# Reading an antibody interface on a CdiI immunity protein

The surface our antibody covers is mostly helical, with a hydrophobic patch, a stretch rich in glutamates and a neighbouring loop rich in arginines. It belongs to a CdiI immunity protein domain-containing protein from Calidithermus.

Target sequence: MDKTEFPLFHSFVTTWFSEGMDFSELDSVADEMAHSVRQQTKKDFLREVELMLEARDWKTVGEFVKEHGRRRLSPERLEQMLLTIKKHLEIGIRNHENIFGLD

Starting antibody Fv: VH: EVQLVESGGGLVKPGGSLKLSCAASGFTIGEKDMSWVRQSPEKRLEWVAEVYGFSDDTYYPDTLTGRFTISRDNAKNTLYLEMTSLRSEDTAMYYCASISFFTGYWGQGTLVTVSA VL: DIVMTQSPSSLAVSVGEKVTMSCRSSQSLTSPLFGISFLAWFQQKPGQSPKMLIYWASKRASGVPDRFTGSGSGTDFTLTISSVQAEDLAVYYCKQAASGRTFGGGTKLEIK

Predicted complex (target, then binder):
């Protein structure tokens, strides 16, 4: 798993975890992230997340998060994190489409 | 209810060593990033050590590397700061903290005085 | 390391007055991809530990009155208290988390 192939997930784990993120705050962080980025960025990030969820290679994702996000998350927590990010990206994409039409 | 209670401060001579403790309750210490932050007599705040949640990785500012060691004991839900080669400029109130994006929990602090 | 500079170092105002204070960083605190600034403001009342007021430059922490407003991006940030109350007597610190963690020197607010 290479940071050049997953640049938005890399950016998420290196910048959003920098403040000493409490894992219980992830839902609110993902919500704020989705509101702070443009529509194409949401779609690109959703694509990265869906690739990881489809592959289910939790050892590789876990090593990526440990290296760049400073955490050793269980497969269950990694999946929960990705599903939480996916949820808020999907909401953000749909809300933009409802206001401005398809982009 | 989250509580952080520091202990182990006191008067120590230059060159001495001291080990601070922070008892945490209301959360699991291994699941949050934990920090030591000190405040000088001039009221300057300085981050001195951090250990990351779900990990044993640590962080120290460059100016303090080698003299201070952060650690935790998950079984006791307790954070430690071991300080060596103490100098008068290390005199400060030492706070145990767990700071995230939306919240900041701080103890009341423990005073360390380094004086001849 | 990122240097944080606060001004003024102290000020005194009457209850009901508006206060602004400044925090400047030596490097941008704003994420280029996400547009979020990794700057927080803390309040420390006499004899107490610091308490978070503002995160991400402009978001109020839970329970913080709406008279406290954070603003700014990049390297220049401001905390505003729209109508100072007696209980606002404190030292106010900015803190960055973009690269390591650094506090500003603080601004002492006194009530006349």
């Amino acid at each position: 798993m290479d940071k050049t192939e997953f640049p938005l997930f890399h950016s998420f784990v290196t910048t959003w975890f920098s403040e000493g993120m409490d894992f219980s705050e992830l839902d609110s962080v993902a919500d704020e992230m989705a509101h702070s980025v443009r529509q194409q960025t949401k779609k690109d990030f959703l694509r990265e997340v869906e690739l990881m969820l489809e592959a289910r290679d939790w050892k590789t994702v876990g090593e990526f998060v440990k290296e760049h996000g400073r955490r050793r998350l269980s497969p269950e927590r990694l999946e929960q994190m990705l599903l939480t990010i996916k949820k808020h990206l999907e909401i953000g994409i749909r809300n933009h489409e409802n206001i401005f039409g398809l982009d | 209810e989250v509580q952080l209670v520091e202990s182990g401060g006191g008067l120590v001579k230059p060159g001495g060593s001291l080990k601070l403790s922070c008892a945490a309750s209301g959360f699991t210490i291994g699941e949050k990033d934990m920090s030591w932050v000190r405040q000088s007599p001039e009221k300057r705040l300085e981050w001195v050590a951090e250990v990351y949640g779900f990990s044993d990785d640590t962080y120290y500012p460059d100016t303090l590397t080698g003299r201070f060691t952060i650690s935790r004991d998950n079984a006791k839900n307790t954070l430690y700061l071991e300080m060596t080669s103490l100098r008068s400029e290390d005199t400060a109130m030492y706070y145990c903290a767990s700071i995230s994006f939306f919240t900041g929990y701080w103890g009341q602090g423990t005073l360390v005085t380094v004086s001849a | 390391d990122i240097v944080m500079t606060q001004s003024p170092s102290s000020l005194a105002v009457s209850v009901g007055e508006k206060v602004t204070m400044s925090c400047r960083s030596s490097q941008s605190l704003t994420s280029p991809l996400f547009g979020i600034s990794f700057l927080a403001w803390f309040q420390q009342k006499p004899g107490q530990s610091p308490k978070m007021l503002i995160y991400w430059a402009s978001k109020r922490a839970s329970g913080v009155p709406d008279r406290f407003t954070g603003s700014g991006s990049g390297t220049d940030f401001t905390l505003t208290i729209s109508s100072v109350q007696a209980e606002d007597l404190a030292v106010y610190y900015c803190k960055q988390a973009a690269s390591g963690r650094t506090f500003g020197g603080g601004t002492k607010l006194e009530i006349k």

All structures and binding effects here are computed, and only experiments could confirm them. Antibody residues are labelled heavy or light and numbered sequentially along each chain; residues without a chain label are the target's. Each variant is made from the running best and compared with it.

## Around the arginine loop and the acidic stretch

Q: What happens if we combine heavy Asp33Tyr, heavy Tyr52Asp, light Trp56Tyr and light Arg101Ser?

A: The variant ranks far worse, so we keep the starting design. The original residues touch Gly20 and Arg71, Arg70, Glu32, and Ser18 and Glu19, respectively. The variant cannot be placed reliably on the target, so its contacts offer no explanation.

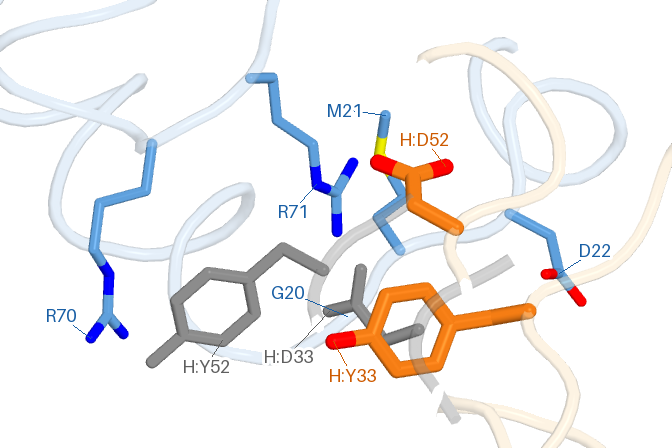
Heavy Asp33Tyr and Tyr52Asp near target Gly20, Arg70 and Arg71, with old side chains gray, new ones orange and target residues blue. Throughout, dashed lines are the polar contacts of just the one model drawn; a bond that most other predictions lack is treated as absent in the text.

Q: How about heavy Thr103Lys with light Ala97Ser?

A: This is a better predicted binder and becomes the running best. Light Ser97 hydrogen-bonds to Glu19, where alanine's backbone bonded to Ser18. Heavy Lys103 gives up threonine's hydrogen bond to Glu25, although its charge may suit these acidic surroundings. Either mutation could be responsible.

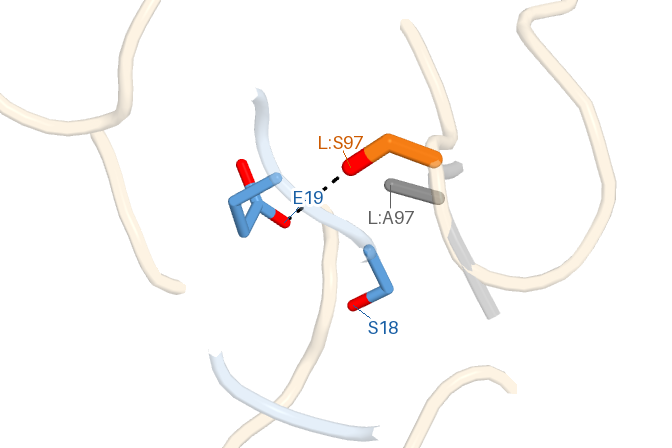
Light Ala97Ser beside target Ser18 and Glu19.

Q: What does heavy Phe102Leu do in CDR-H3?

A: It scores about the same and is not carried forward. Leucine keeps the backbone hydrogen bond and packing with Glu25 but loses Ser28, suggesting that the ring adds little here.

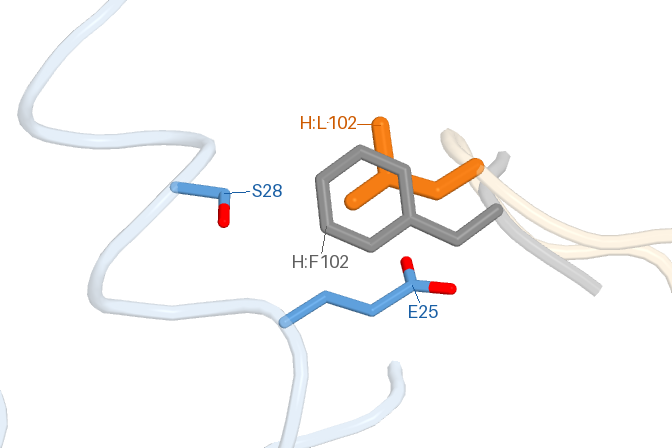
Heavy Phe102Leu beside target Glu25 and Ser28.

Q: And heavy Phe102Lys, together with heavy Asp56Glu, heavy Ile99Leu and light Gly35Val?

A: The combination ranks better, and all four mutations are kept. Heavy Lys102 exchanges phenylalanine's Glu25 contacts for a hydrogen bond to Ser28 and a salt bridge to Glu32. Heavy Glu56 loses a salt bridge to Arg72, while heavy Leu99 and light Val35 hardly engage the target. The new charge pair is a plausible cause, though this variant does not isolate it.

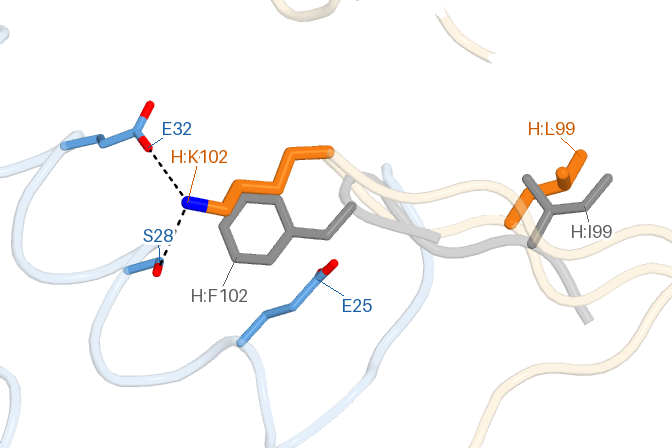
Heavy Phe102Lys and Ile99Leu with target Glu25, Ser28 and Glu32.

## The rings of CDR-H2 and CDR-H3 and their neighbours

Q: Heavy Phe54Asp puts an acid near the target's arginines. What do you expect?

A: It scores far below the running best. Aspartate forms a salt bridge with Arg77 and keeps the backbone bond to Arg72, but loses the ring's contacts with Met21 and Phe23. A charge pair apparently cannot replace that hydrophobic packing.

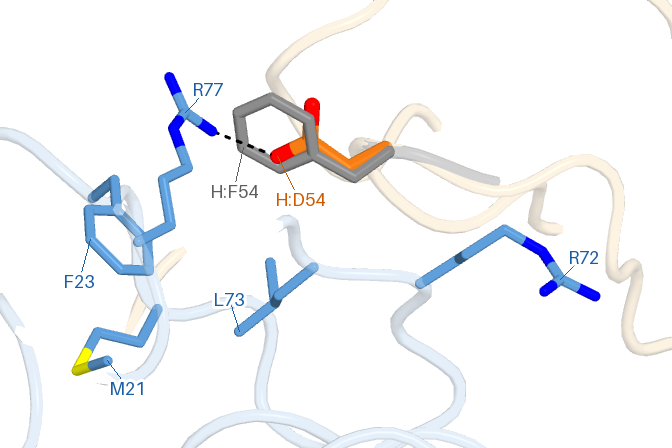
Heavy Phe54Asp among target Met21, Phe23, Leu73 and Arg77.

Q: How does heavy Phe101Asn fare?

A: It is predicted to weaken binding. The ring lies against Glu19, Glu25, Ser28 and Val29, whereas asparagine hydrogen-bonds to the Trp16 backbone and, through its own backbone, to Glu25. Broad packing seems worth more than these polar links.

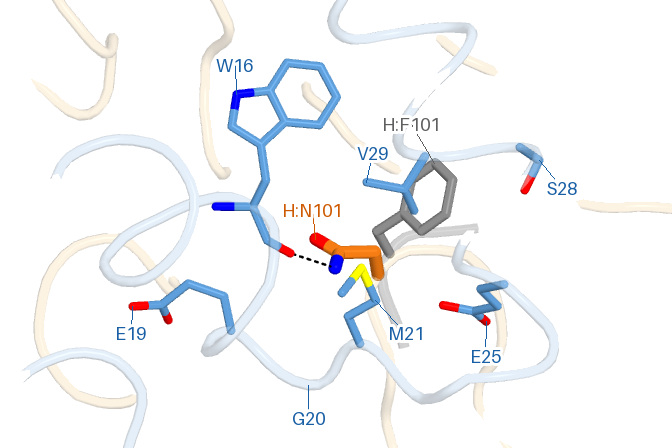
Heavy Phe101Asn with target Trp16, Glu19, Glu25 and Val29.

Q: Suppose heavy Phe54Asp comes with three reversions: heavy Leu99Ile, heavy Lys102Phe and light Ser97Ala?

A: The result is inferior by the score. Heavy Asp54 again trades packing for an Arg77 salt bridge, and the reversions remove the bridge to Glu32 and the hydrogen bond to Glu19. The contacts do not clearly explain why the setback is smaller than with heavy Phe54Asp alone.

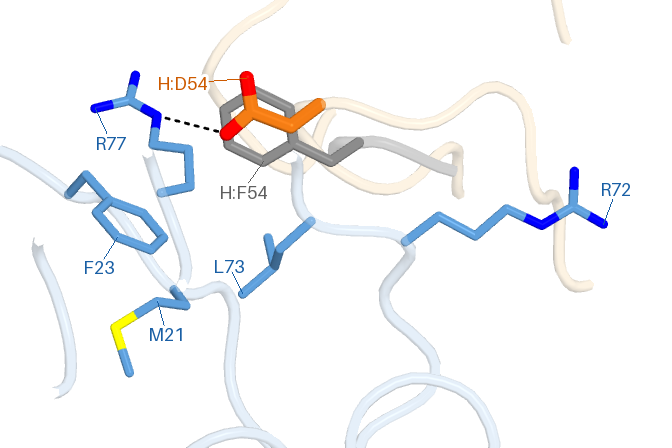
Heavy Phe54Asp with target Met21, Phe23, Arg72 and Arg77.

Q: What follows from heavy Tyr52Met plus heavy Ser55Pro?

A: We get a much poorer predicted binder. Methionine only grazes Arg70 and Arg71, against which tyrosine rested. Proline touches Arg71 and Arg72 but cannot donate serine's hydrogen bond to the Arg70 backbone. Heavy Asp33 also lets go of Met21, so the disturbance may spread beyond this loop.

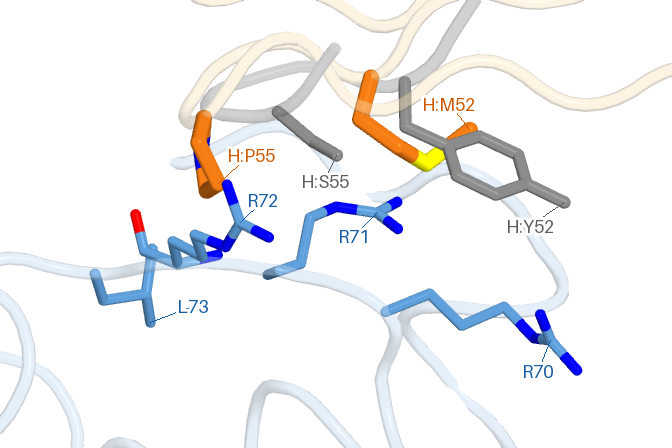
Heavy Ser55Pro and Tyr52Met beside target Arg70, Arg71 and Arg72.

Q: Where would you place heavy Gly53Asn with light Phe38Tyr?

A: It ranks far worse, despite new hydrogen bonds from the asparagine to Met21 and Arg71 and from the tyrosine to Thr15. Heavy Lys32 loses packing with Asp22, and heavy Asp33 its bonds to Met21. Replacing glycine may crowd CDR-H1, but the light mutation could also contribute.

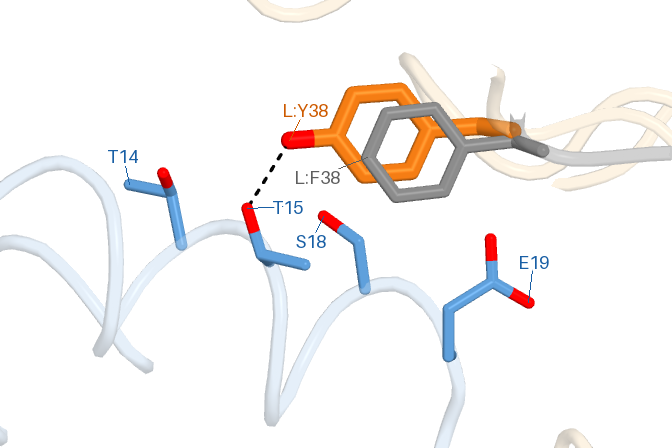
Light Phe38Tyr near target Thr15 and Glu19.

Q: What does heavy Lys102Tyr do on its own?

A: It scores below the running best. Tyrosine spreads over Glu25, Ser28, Val29 and Glu32, but the salt bridge disappears and neighbouring heavy Phe101 loses some packing. This position appears to benefit more from charge than from bulk.

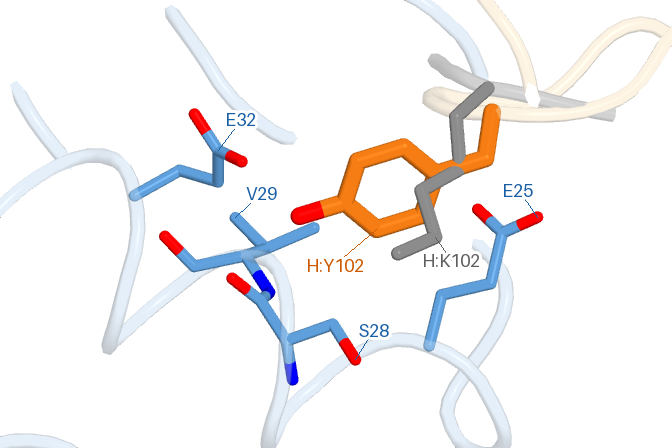
Heavy Lys102Tyr against target Glu25, Ser28, Val29 and Glu32.

## CDR-L1 and the heavy-chain loops

Q: What if we enlarge two residues, with heavy Asp33Trp and light Phe34Tyr?

A: Together they are predicted to weaken binding. Tryptophan forfeits aspartate's salt bridge to Arg71 and its hydrogen bonds to Met21. Light Tyr34 stays in the hydrophobic patch and bonds to the Phe12 backbone, but no longer reaches Phe45. We cannot separate the two effects.

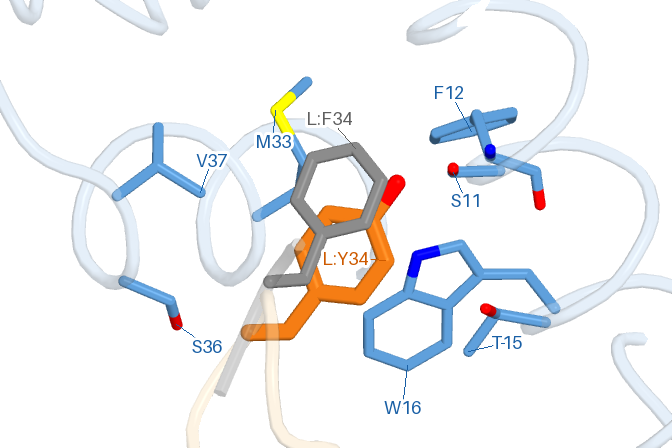
Light Phe34Tyr among target Phe12, Trp16, Met33 and Val37.

Q: Heavy Phe54Tyr adds just a hydroxyl. How does it rank?

A: It ranks worse. The ring still meets Met21, Phe23 and Leu73, while a hydrogen bond replaces packing against Arg77. Heavy Asp33 also loses its backbone pairing with Met21. Taken with the aspartate result, this suggests a preference for a nonpolar ring.

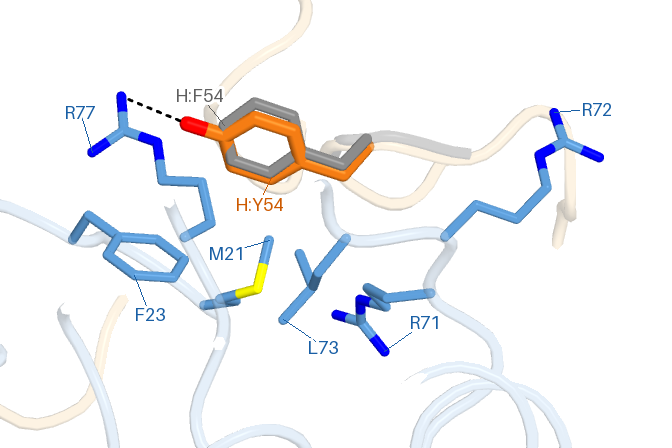
Heavy Phe54Tyr among target Met21, Phe23, Leu73 and Arg77.

Q: What about light Phe38Leu?

A: It is superior by the score and becomes the running best. Leucine keeps contact with Glu19 and gives up Thr15. Nearby, light Leu33 reaches Pro7 and light Phe34 loses its backbone bond to Ser36. The smaller side chain may let CDR-L1 settle differently, though the contacts alone do not explain the gain.

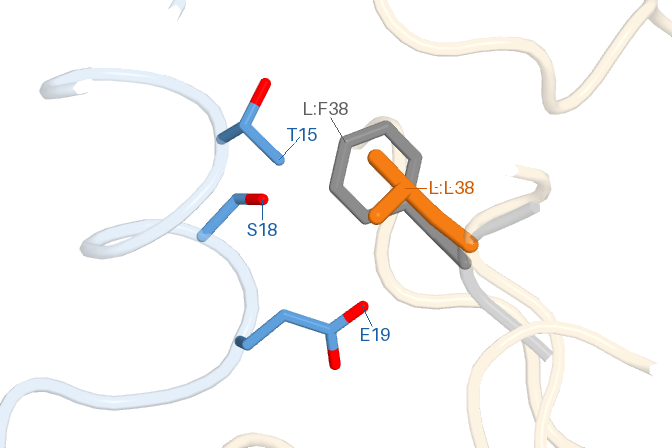
Light Phe38Leu near target Thr15, Ser18 and Glu19.

Q: How do heavy Tyr52Asp, heavy Gly53Asn, heavy Ser55Ala and light Val35Ala perform together?

A: They score far below the running best. Aspartate scarcely reaches Arg70, where tyrosine lay along Arg70 and Arg71, and heavy Ala55 lacks serine's hydrogen bond. The other two positions make little contact before or after. Heavy Glu31 also loses its bridge to Arg77, suggesting a wider disruption that we cannot assign to one mutation.

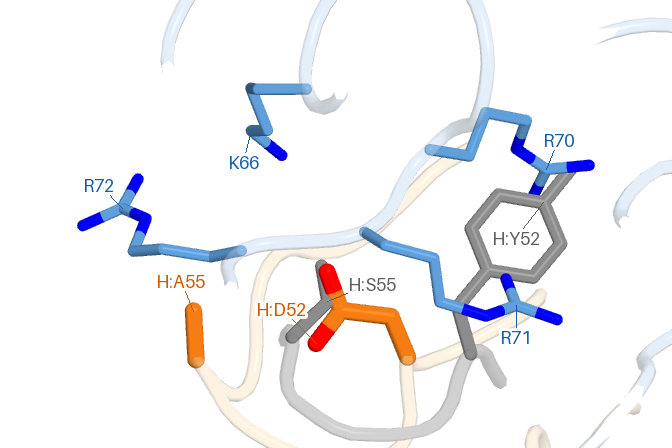
Heavy Tyr52Asp and Ser55Ala beside target Arg70, Arg71 and Arg72.

Q: What do you predict for heavy Asp33Asn, heavy Phe101His, light Val35Gly and light Lys59Arg?

A: This variant is a far poorer predicted binder. Heavy Asn33 reduces the Arg71 salt bridge to a hydrogen bond and loses Met21. Heavy His101 no longer covers Ser28, Val29 or Glu32. Light Arg59 gains a salt bridge to Glu32, apparently too little to compensate.

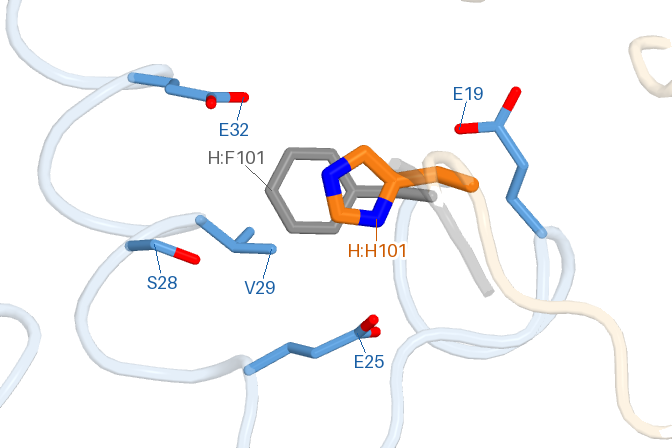
Heavy Phe101His with target Glu19, Glu25, Val29 and Glu32.

Q: And if we make heavy Lys102Leu alone?

A: It ranks worse. Leucine turns to Glu25, abandoning lysine's links to Ser28 and Glu32. Leucine earlier matched phenylalanine, and tyrosine also falls short of lysine, which supports the inference that positive charge matters here.

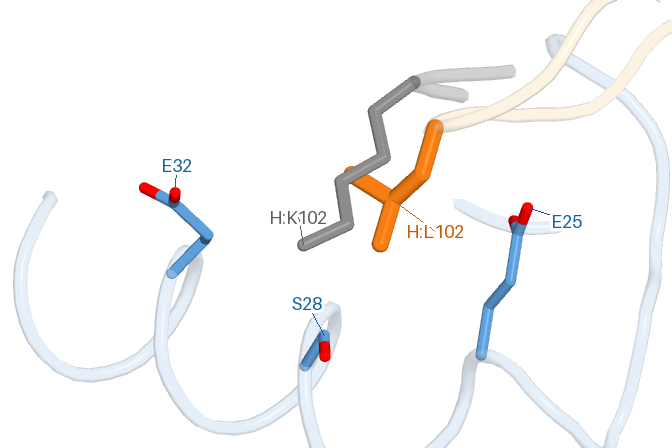
Heavy Lys102Leu beside target Glu25, Ser28 and Glu32.

## The whole interface

The overall best carries heavy Asp56Glu, Ile99Leu, Phe102Lys and Thr103Lys, with light Gly35Val, Phe38Leu and Ala97Ser. It ranks far better than the start, and its interface is predicted with confidence.

Final sequence: VH: EVQLVESGGGLVKPGGSLKLSCAASGFTIGEKDMSWVRQSPEKRLEWVAEVYGFSEDTYYPDTLTGRFTISRDNAKNTLYLEMTSLRSEDTAMYYCASLSFKKGYWGQGTLVTVSA VL: DIVMTQSPSSLAVSVGEKVTMSCRSSQSLTSPLFVISLLAWFQQKPGQSPKMLIYWASKRASGVPDRFTGSGSGTDFTLTISSVQAEDLAVYYCKQSASGRTFGGGTKLEIK

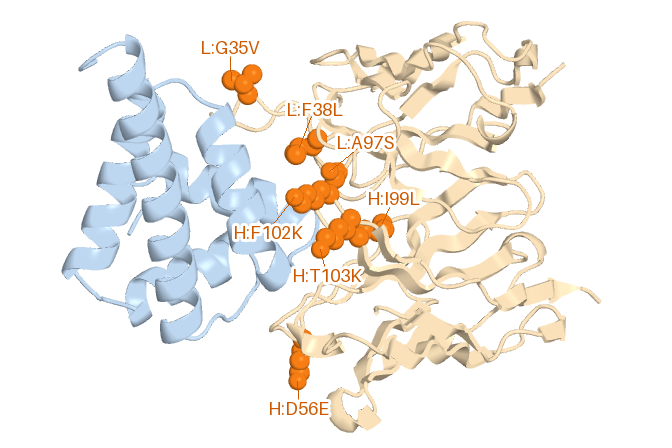
The final complex, with the target pale blue, the antibody pale orange and side chains that differ from the start as orange spheres.

What does this target want? Around the arginine loop, the predictions favor a nonpolar ring at heavy 54, against Met21, Phe23 and Leu73. They also favor keeping the acid of heavy Asp33 opposite Arg71, along with heavy Tyr52, Gly53 and Ser55, although these were changed only in combinations.

Along the acidic stretch, they favor phenylalanine at heavy 101 for packing and lysine at heavy 102 to pair with Glu32. Near Glu19, leucine is preferred to phenylalanine at light 38, and light Ser97 supplies a hydrogen bond. Light Phe34 occupies the hydrophobic patch of Phe12, Met33, Val37 and Phe45, though neither it nor light Ser97 was tested alone.

The predictions argue against polar replacements for heavy Phe54 and Phe101, uncharged residues at heavy 102, and remodelling several CDR-H2 positions at once. On this surface, a new hydrogen bond or salt bridge should be weighed against the packing it displaces.